# A nanobody against an S24-like peptidase

The starting design is a nanobody (VHH) that sits against an S24-like peptidase from Nonomuraea using its CDR2 and CDR3 loops and part of its framework. All structures and binding effects here are computed rather than measured, so they may be mistaken. Residues are numbered sequentially along each chain, not by an antibody scheme.

Target sequence: MRVRVEGDSMRPGLMPGDWLLVRRGATVHPGDLVVARLPGDPGRLIVKRAQWHGRDGWWLESDNQRASGRRDSWDFGPVSDIVGRVVLRYWPLMRRRQEP

Starting nanobody: QGQLVESGGGLVQPGGSLRLSCADAGSNFASHNMGWYRQAPGKERELVARIYSSGVTRYADFVKGRFTISRDNAKSTLYLQMNSLKPEDTAMYYCAKDVYTSDGSYKTYWGQGTRVTVSA

Backbone model:
């Protein structure tokens, strides 16, 4: 499964326009980047970091907490519907320096 | 490295205060996201507060303004100021640090914990 990063919530590790290879149904461990369905809007996919797994699912966090869109577990709680684990950022191959 | 040492726990009356400390012997202290977690007997470990490398702080809903997470980068020490303590705050409190490893992995390191007991 291939996914393109949108927005700034996962900076600096992931940048808008980055292409990710996602393994559906892969085992998720703490610290993994995952693709999940947005609670309340399951047609929308989000890329977050899986922090820990509790009784009600995974606690997911944006790496960039100052970014717009508080779309992680601080807003919607733990998530059980993980689509897959990000296994590779494969594009761009060489990252250009971003503006300061 | 990944060694975190918590201190400041103890026995306190309801309504009392404690300040927890977490000393980090590793490098690049200011660049890591950190947090406090707790685990009461028979319960799952739960998030209490997070502080991000950006300086943003977040708190679990049950905190309700009673606790404050902070850090002193010069001393490589994370703090949790706990006020208005209640019996339900009784737990083992753990410090945690999130680190990007050299292979591109993201790993969480945990302390051994400090015990907080709030007894009537």
């Amino acid at each position: 499964m291939r996914v393109r990063v949108e927005g700034d919530s996962m900076r600096p590790g992931l940048m808008p326009g980055d292409w990710l290879l996602v393994r559906r149904g892969a085992t998720v461990h703490p610290g993994d980047l995952v693709v999940a369905r947005l609670p309340g809007d399951p047609g929308r996919l989000i890329v977050k970091r899986a922090q820990w797994h509790g009784r009600d699912g995974w606690w997911l966090e944006s790496d960039n907490q100052r970014a717009s869109g508080r779309r992680d577990s601080w807003d919607f709680g733990p998530v059980s519907d993980i689509v897959g684990r990000v296994v590779l950022r494969y594009w761009p191959l060489m990252r250009r320096r971003q503006e300061p | 490295q990944g060694q975190l040492v918590e201190s400041g726990g103890g026995l306190v009356q309801p309504g009392g205060s404690l300040r927890l400390s977490c000393a980090d012997a590793g490098s690049n202290f200011a660049s890591h996201n950190m947090g406090w977690y707790r685990q009461a007997p028979g319960k799952e470990r739960e998030l209490v507060a997070r502080i991000y490398s950006s300086g943003v702080t977040r708190y679990a809903d049950f905190v309700k303004g009673r606790f404050t997470i902070s850090r002193d980068n010069a001393k490589s020490t994370l703090y949790l100021q706990m006020n208005s303590l209640k019996p339900e705050d009784t737990a083992m409190y753990y410090c945690a640090k999130d680190v990007y490893t050299s292979d591109g992995s993201y790993k969480t390191y945990w302390g051994q914990g400090t015990r907080v007991t709030v007894s009537a």

In the binder's CDR2, R50 forms a salt bridge with target E61, Y52 hydrogen-bonds to target E61 and W74, and R58 hydrogen-bonds to target Q65. Both arginines lie against target W74. Binder S54 and V56 meet the target loop carrying Q65 and R66.

From the framework, Y37 rests on target W52, L47 on target W59 and W74, and E44 on target R55. In CDR3, Y100 hydrogen-bonds to target D63, and Y106 touches target G31 and R49.

## CDR2 and the surface around target W74

What does the CDR2 swap R50Y do to the starting design?

It is predicted to impair binding severely. Binder R50 pairs with target E61 and leans on target W74, whereas the tyrosine design has no reliable pose. A ring could in principle cover the tryptophan, but it has no positive charge for the glutamate, which is a likely cause.

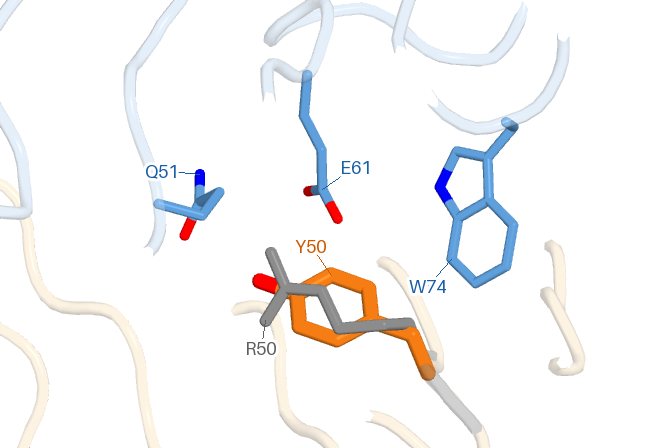
R50Y laid onto the earlier pose, with the old side chain in gray, the new one in orange, and target Q51, E61 and W74 in blue. Each close-up shows one of several predicted models, with close polar atoms joined by dashes; the text counts only contacts that most of the models share.

How does S54E+R58F, both in CDR2, compare with the start?

This design is expected to bind far more weakly. Originally, the backbone of binder S54 hydrogen-bonds to target R66, and binder R58 engages target Q65 and W74. Phenylalanine has no side-chain group to hydrogen-bond with the glutamine, but the new complex is too uncertain to read, and the swaps cannot be separated here.

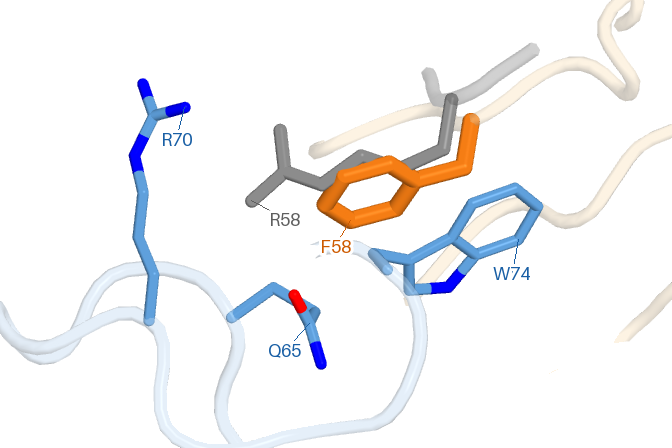
R58F with target Q65, R70 and W74.

What follows from Y52L+V56P in the same loop?

The pair is predicted to be harmful. Leucine lacks the hydroxyl that suits binder Y52 to hydrogen-bonding with target E61 and W74. Proline may distort the backbone where binder V56 meets target Q65 and R66. Either could matter, and no dependable pose emerges to tell them apart.

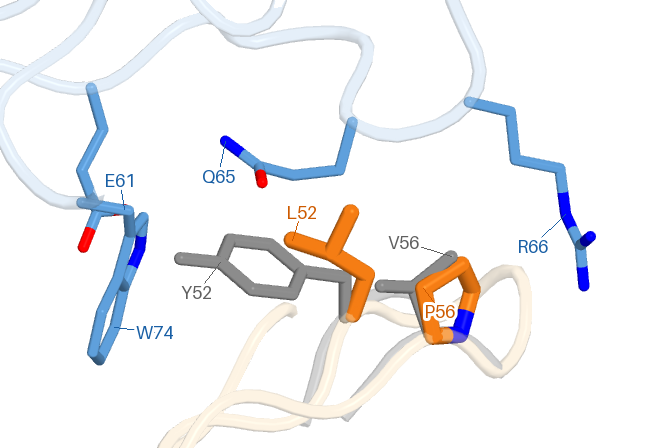
Y52L+V56P on the earlier pose, with target E61, Q65, R66 and W74.

What happens when R58D reverses a charge in CDR2?

The swap is expected to reduce affinity sharply. Binder R58 lies near the positive target R70, so an acid might seem a better neighbor, yet the design cannot be placed with confidence. Aspartate is probably too short to reproduce arginine's bond to target Q65 and its contact with target W74.

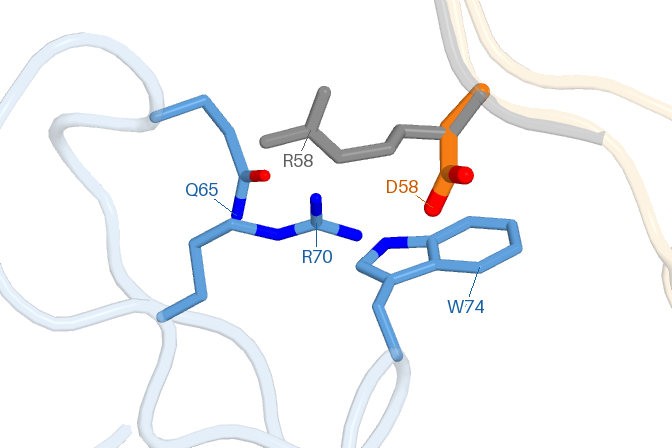
R58D on the earlier pose, with target Q65, R70 and W74.

And if the swap is R58Y?

Much weaker binding is predicted. Tyrosine offers a ring for target W74 and a hydroxyl for target Q65, but no trustworthy pose results. Arginine's particular reach and bonding geometry may be what counts. The start remains the running best.

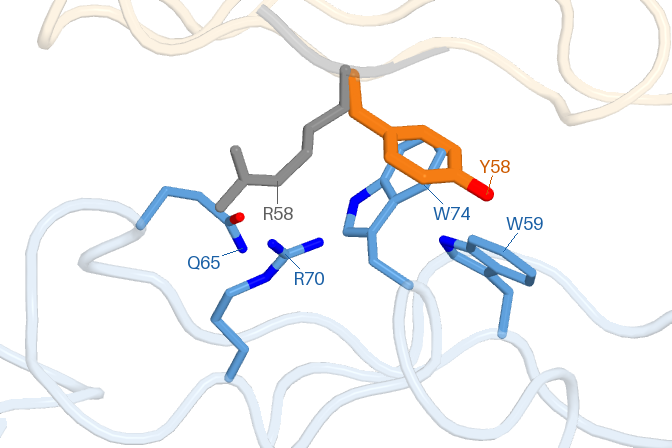
R58Y on the earlier pose, with target W59, Q65, R70 and W74.

## CDR3 and CDR2, from target Q51 to R66

How does the binder respond to D98F in CDR3?

The swap is predicted to be harmless, with no clear gain, and is not kept. Aspartate and phenylalanine both only graze target Q51, which may be why such different side chains fare alike.

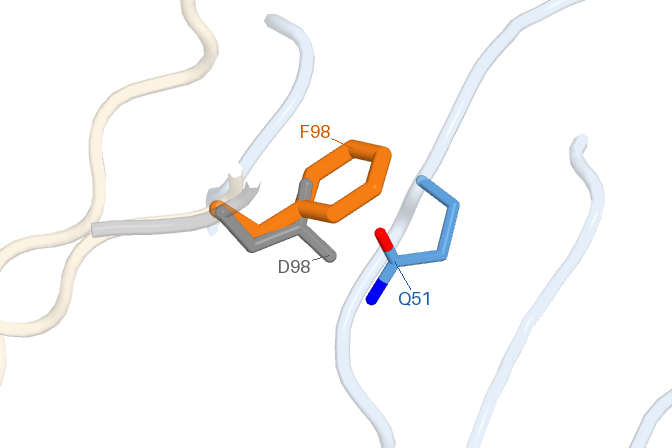
D98F with target Q51.

What comes of R50K+R58M in CDR2?

Together they are predicted to impair binding greatly, and the pose becomes uncertain. Lysine keeps the charge that binder R50 presents to target E61, and methionine keeps a long chain that could lie on target W74. Neither has arginine's flat, hydrogen-bonding guanidinium group, a plausible explanation, although each swap's share is unknown.

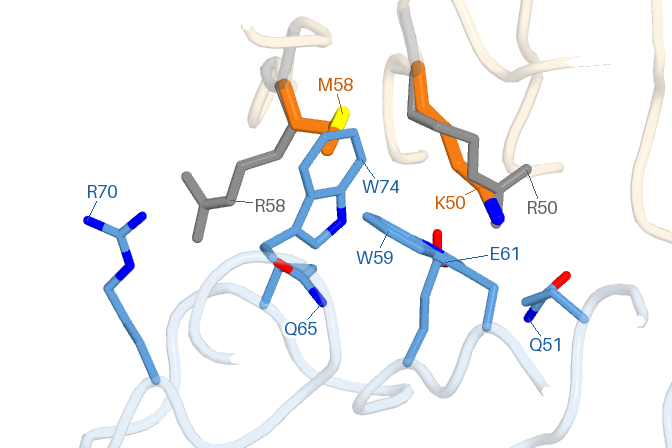
R50K+R58M on the earlier pose, with target Q51, W59, E61, Q65, R70 and W74.

What is the effect of S54D in CDR2?

Affinity is expected to stay about the same. Binder S54 hydrogen-bonds to target R66 through its own backbone, while D54 bonds to that arginine's backbone, and both rest against it. This looks like an even trade, with no salt bridge gained. Serine stays.

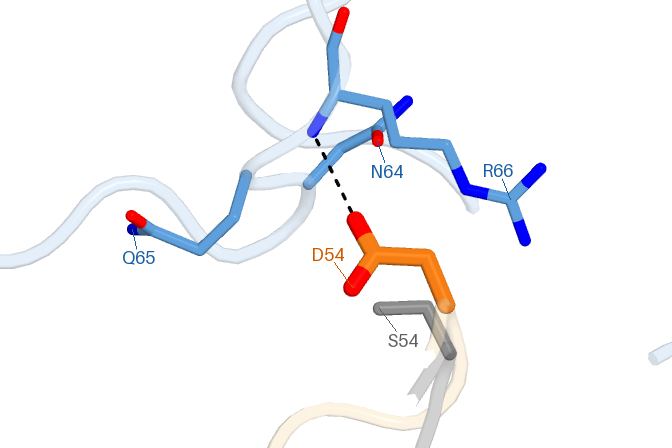
S54D with target N64, Q65 and R66.

How does V56Q+D98A, spanning CDR2 and CDR3, turn out?

The design is predicted to bind much more weakly, and its new contacts cannot be trusted. Binder V56 fits against target Q65 and R66, while binder D98 hardly reaches target Q51. The tolerance of D98F casts suspicion on V56Q, but alanine could have its own effect on CDR3.

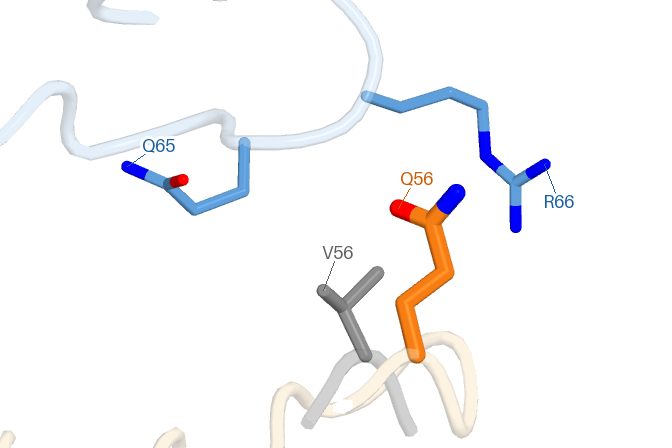
V56Q with target Q65 and R66.

What about D103I, farther along CDR3?

This swap is predicted to improve binding, and the design becomes the running best. Neither residue holds a steady contact with the target, so contacts do not explain the gain. Removing a charge or changing the loop's preferred shape might contribute.

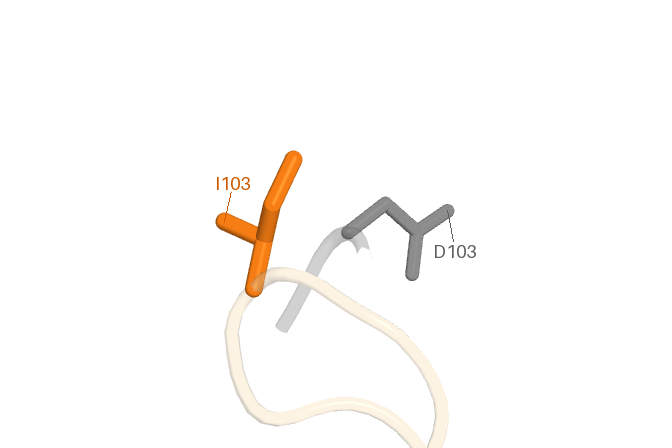
D103I, with no target residue close enough to be drawn.

## CDR2 beside target E61, Q65 and R66

With I103 in the binder, what does R58Y do?

It is again expected to reduce affinity greatly. In the running best, binder R58 hydrogen-bonds to both the backbone and the side chain of target Q65 while covering target W74. The tyrosine design finds no convincing pose, suggesting that the CDR3 change does not relieve the need for arginine.

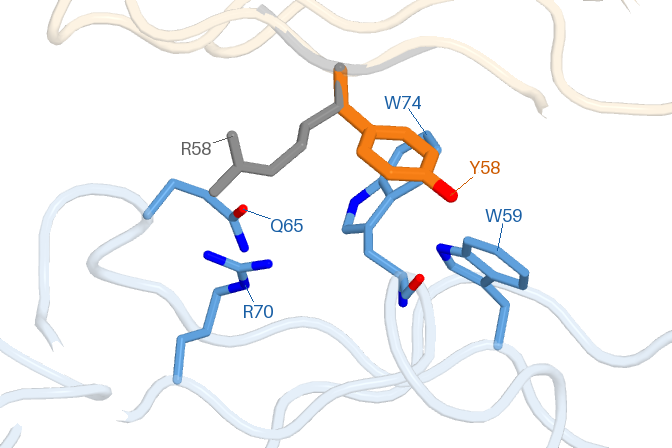
R58Y laid onto the earlier pose, beside target W59, Q65, R70 and W74.

How does S54Y compare with the running best?

It is predicted to be harmful. Tyrosine still lies against target R66, but the hydrogen bond from the binder's backbone disappears. Since serine and the tolerated aspartate each make a hydrogen bond here, added bulk seems a poor substitute for one.

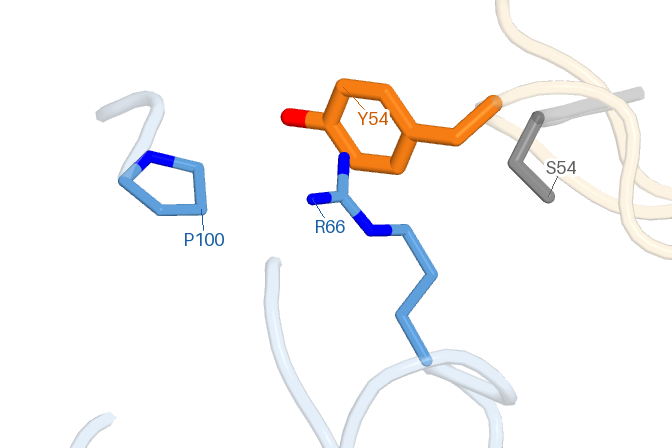
S54Y with target R66 and P100.

What does shortening a side chain with R50T do?

The swap is predicted to impair binding heavily, leaving no reliable pose. Threonine has neither the charge to pair with target E61 nor, probably, the length to cover target W74. Together with R50Y, this points to a need for arginine's charge and shape.

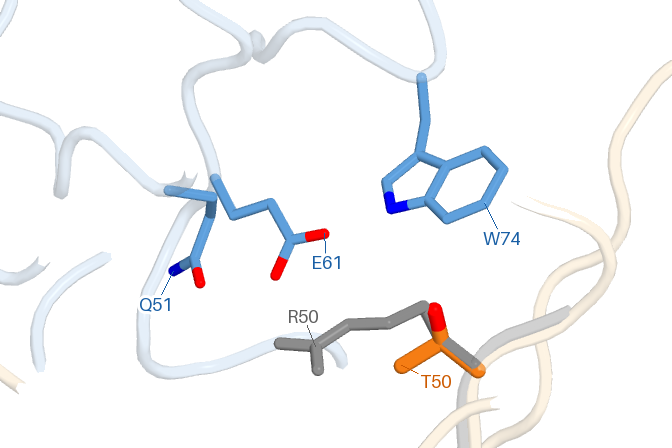
R50T on the earlier pose, with target Q51, E61 and W74.

What happens when V56D puts an acid into CDR2?

The design is expected to bind more weakly. Aspartate keeps valine's contacts with target Q65 and R66 and even adds a salt bridge to the latter, so the contacts alone do not explain the loss. Stripping water from the carboxylate may cost more than the bridge returns. The running best still carries only D103I.

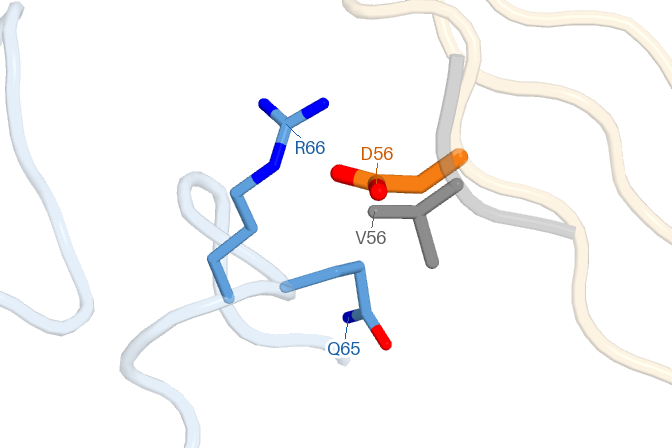
V56D with target Q65 and R66.

## The loops facing the target's strands and W74

What results from S53N+G104F, in CDR2 and CDR3 respectively?

The pair is expected to enhance affinity, and both swaps join D103I in the running best. Binder position 53 has no lasting target contact before or after. Binder F104 retains glycine's backbone hydrogen bond to target R49, adds a backbone-to-backbone bond with target L33, and settles against target V86, L88 and R89.

Elsewhere, hydrogen bonds appear from binder R50 to target Q51, from the binder I103 backbone to target R49, and from binder S105 to target D32. Covering a largely nonpolar patch of strand with a ring is a plausible source of the gain, but no design isolates G104F from S53N.

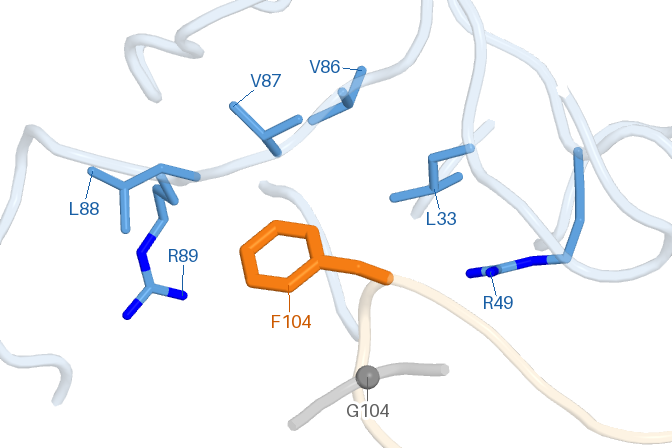
G104F with the old binder laid onto the new pose, beside target L33, R49, V86, V87, L88 and R89.

What does adding a hydroxyl through F104Y change?

This design is predicted to bind more tightly and becomes the running best. Binder Y104 preserves the backbone bonds to target L33 and R49 and the contacts with target V86 and L88. It also touches target V87, and it hydrogen-bonds to the backbone of target R89 instead of simply resting on that residue. Tyrosine appears to suit a strand that offers both nonpolar side chains and an available backbone partner. Meanwhile, target Q51 gains a hydrogen bond from binder Y37 and loses contact with binder Y106.

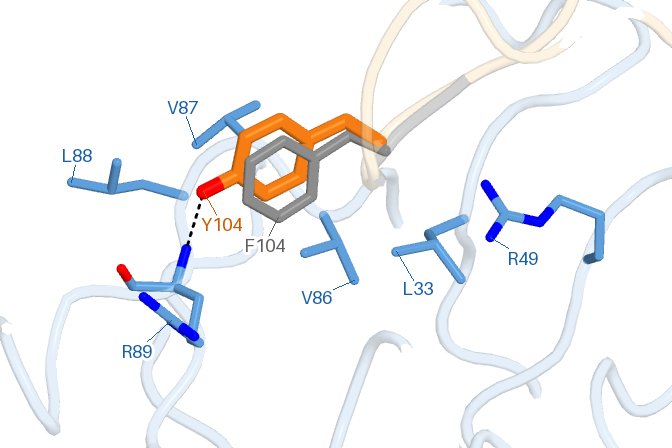
F104Y with target L33, R49, V86, V87, L88 and R89.

How does the CDR2 swap R58V fare in this setting?

It is predicted to be very harmful and is not kept. Valine still touches target W74 and removes the like-charge pairing with target R70, but the hydrogen bonds to target Q65 are gone. Binder E44 also loses its hold on target G54 and R55, although binder Y100 gains contact with target R49. As the other swaps at this position suggest, nonpolar contact alone seems unable to replace arginine.

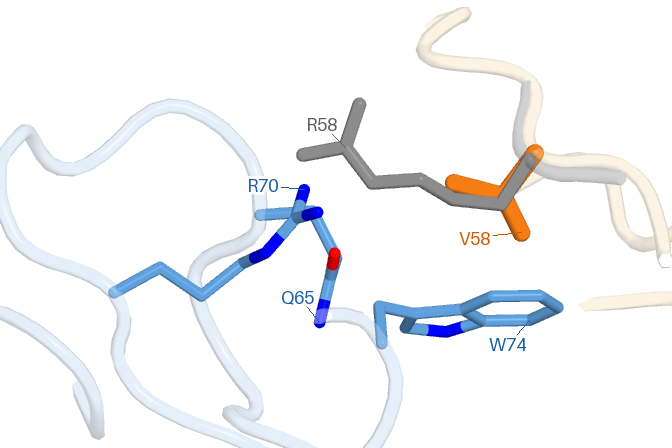
R58V with target Q65, R70 and W74.

## The whole interface

The best design overall carries S53N+D103I+G104Y. It is predicted to bind far more tightly than the start, with a confidently modelled interface.

Its sequence: QGQLVESGGGLVQPGGSLRLSCADAGSNFASHNMGWYRQAPGKERELVARIYNSGVTRYADFVKGRFTISRDNAKSTLYLQMNSLKPEDTAMYYCAKDVYTSIYSYKTYWGQGTRVTVSA

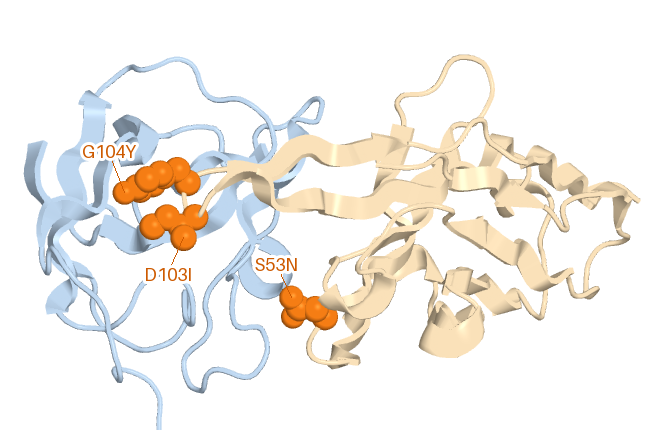
The whole final complex, with the target in pale blue, the binder in pale orange, and the side chains changed by S53N+D103I+G104Y as orange spheres.

The predictions favor a binder with arginine at position 50, pairing with target E61, and arginine at 58, hydrogen-bonding to target Q65, both lying on target W74. They favor a small polar residue at binder position 54, either serine or aspartate. Binder Y52 and a compact, nonpolar V56 also look worth keeping, though much of that evidence comes from paired swaps. Framework Y37, E44 and L47 supply further contacts whose importance is untested.

In CDR3, the predictions favor an aromatic residue at 104, tyrosine over phenylalanine, against the target strand from V86 to R89. They also prefer isoleucine to aspartate at binder position 103, for unclear reasons, while position 98 accepts aspartate or phenylalanine. They argue against replacing either CDR2 arginine, putting a bulky ring at 54, or adding an acid at 56 or 58 merely because a target arginine is nearby.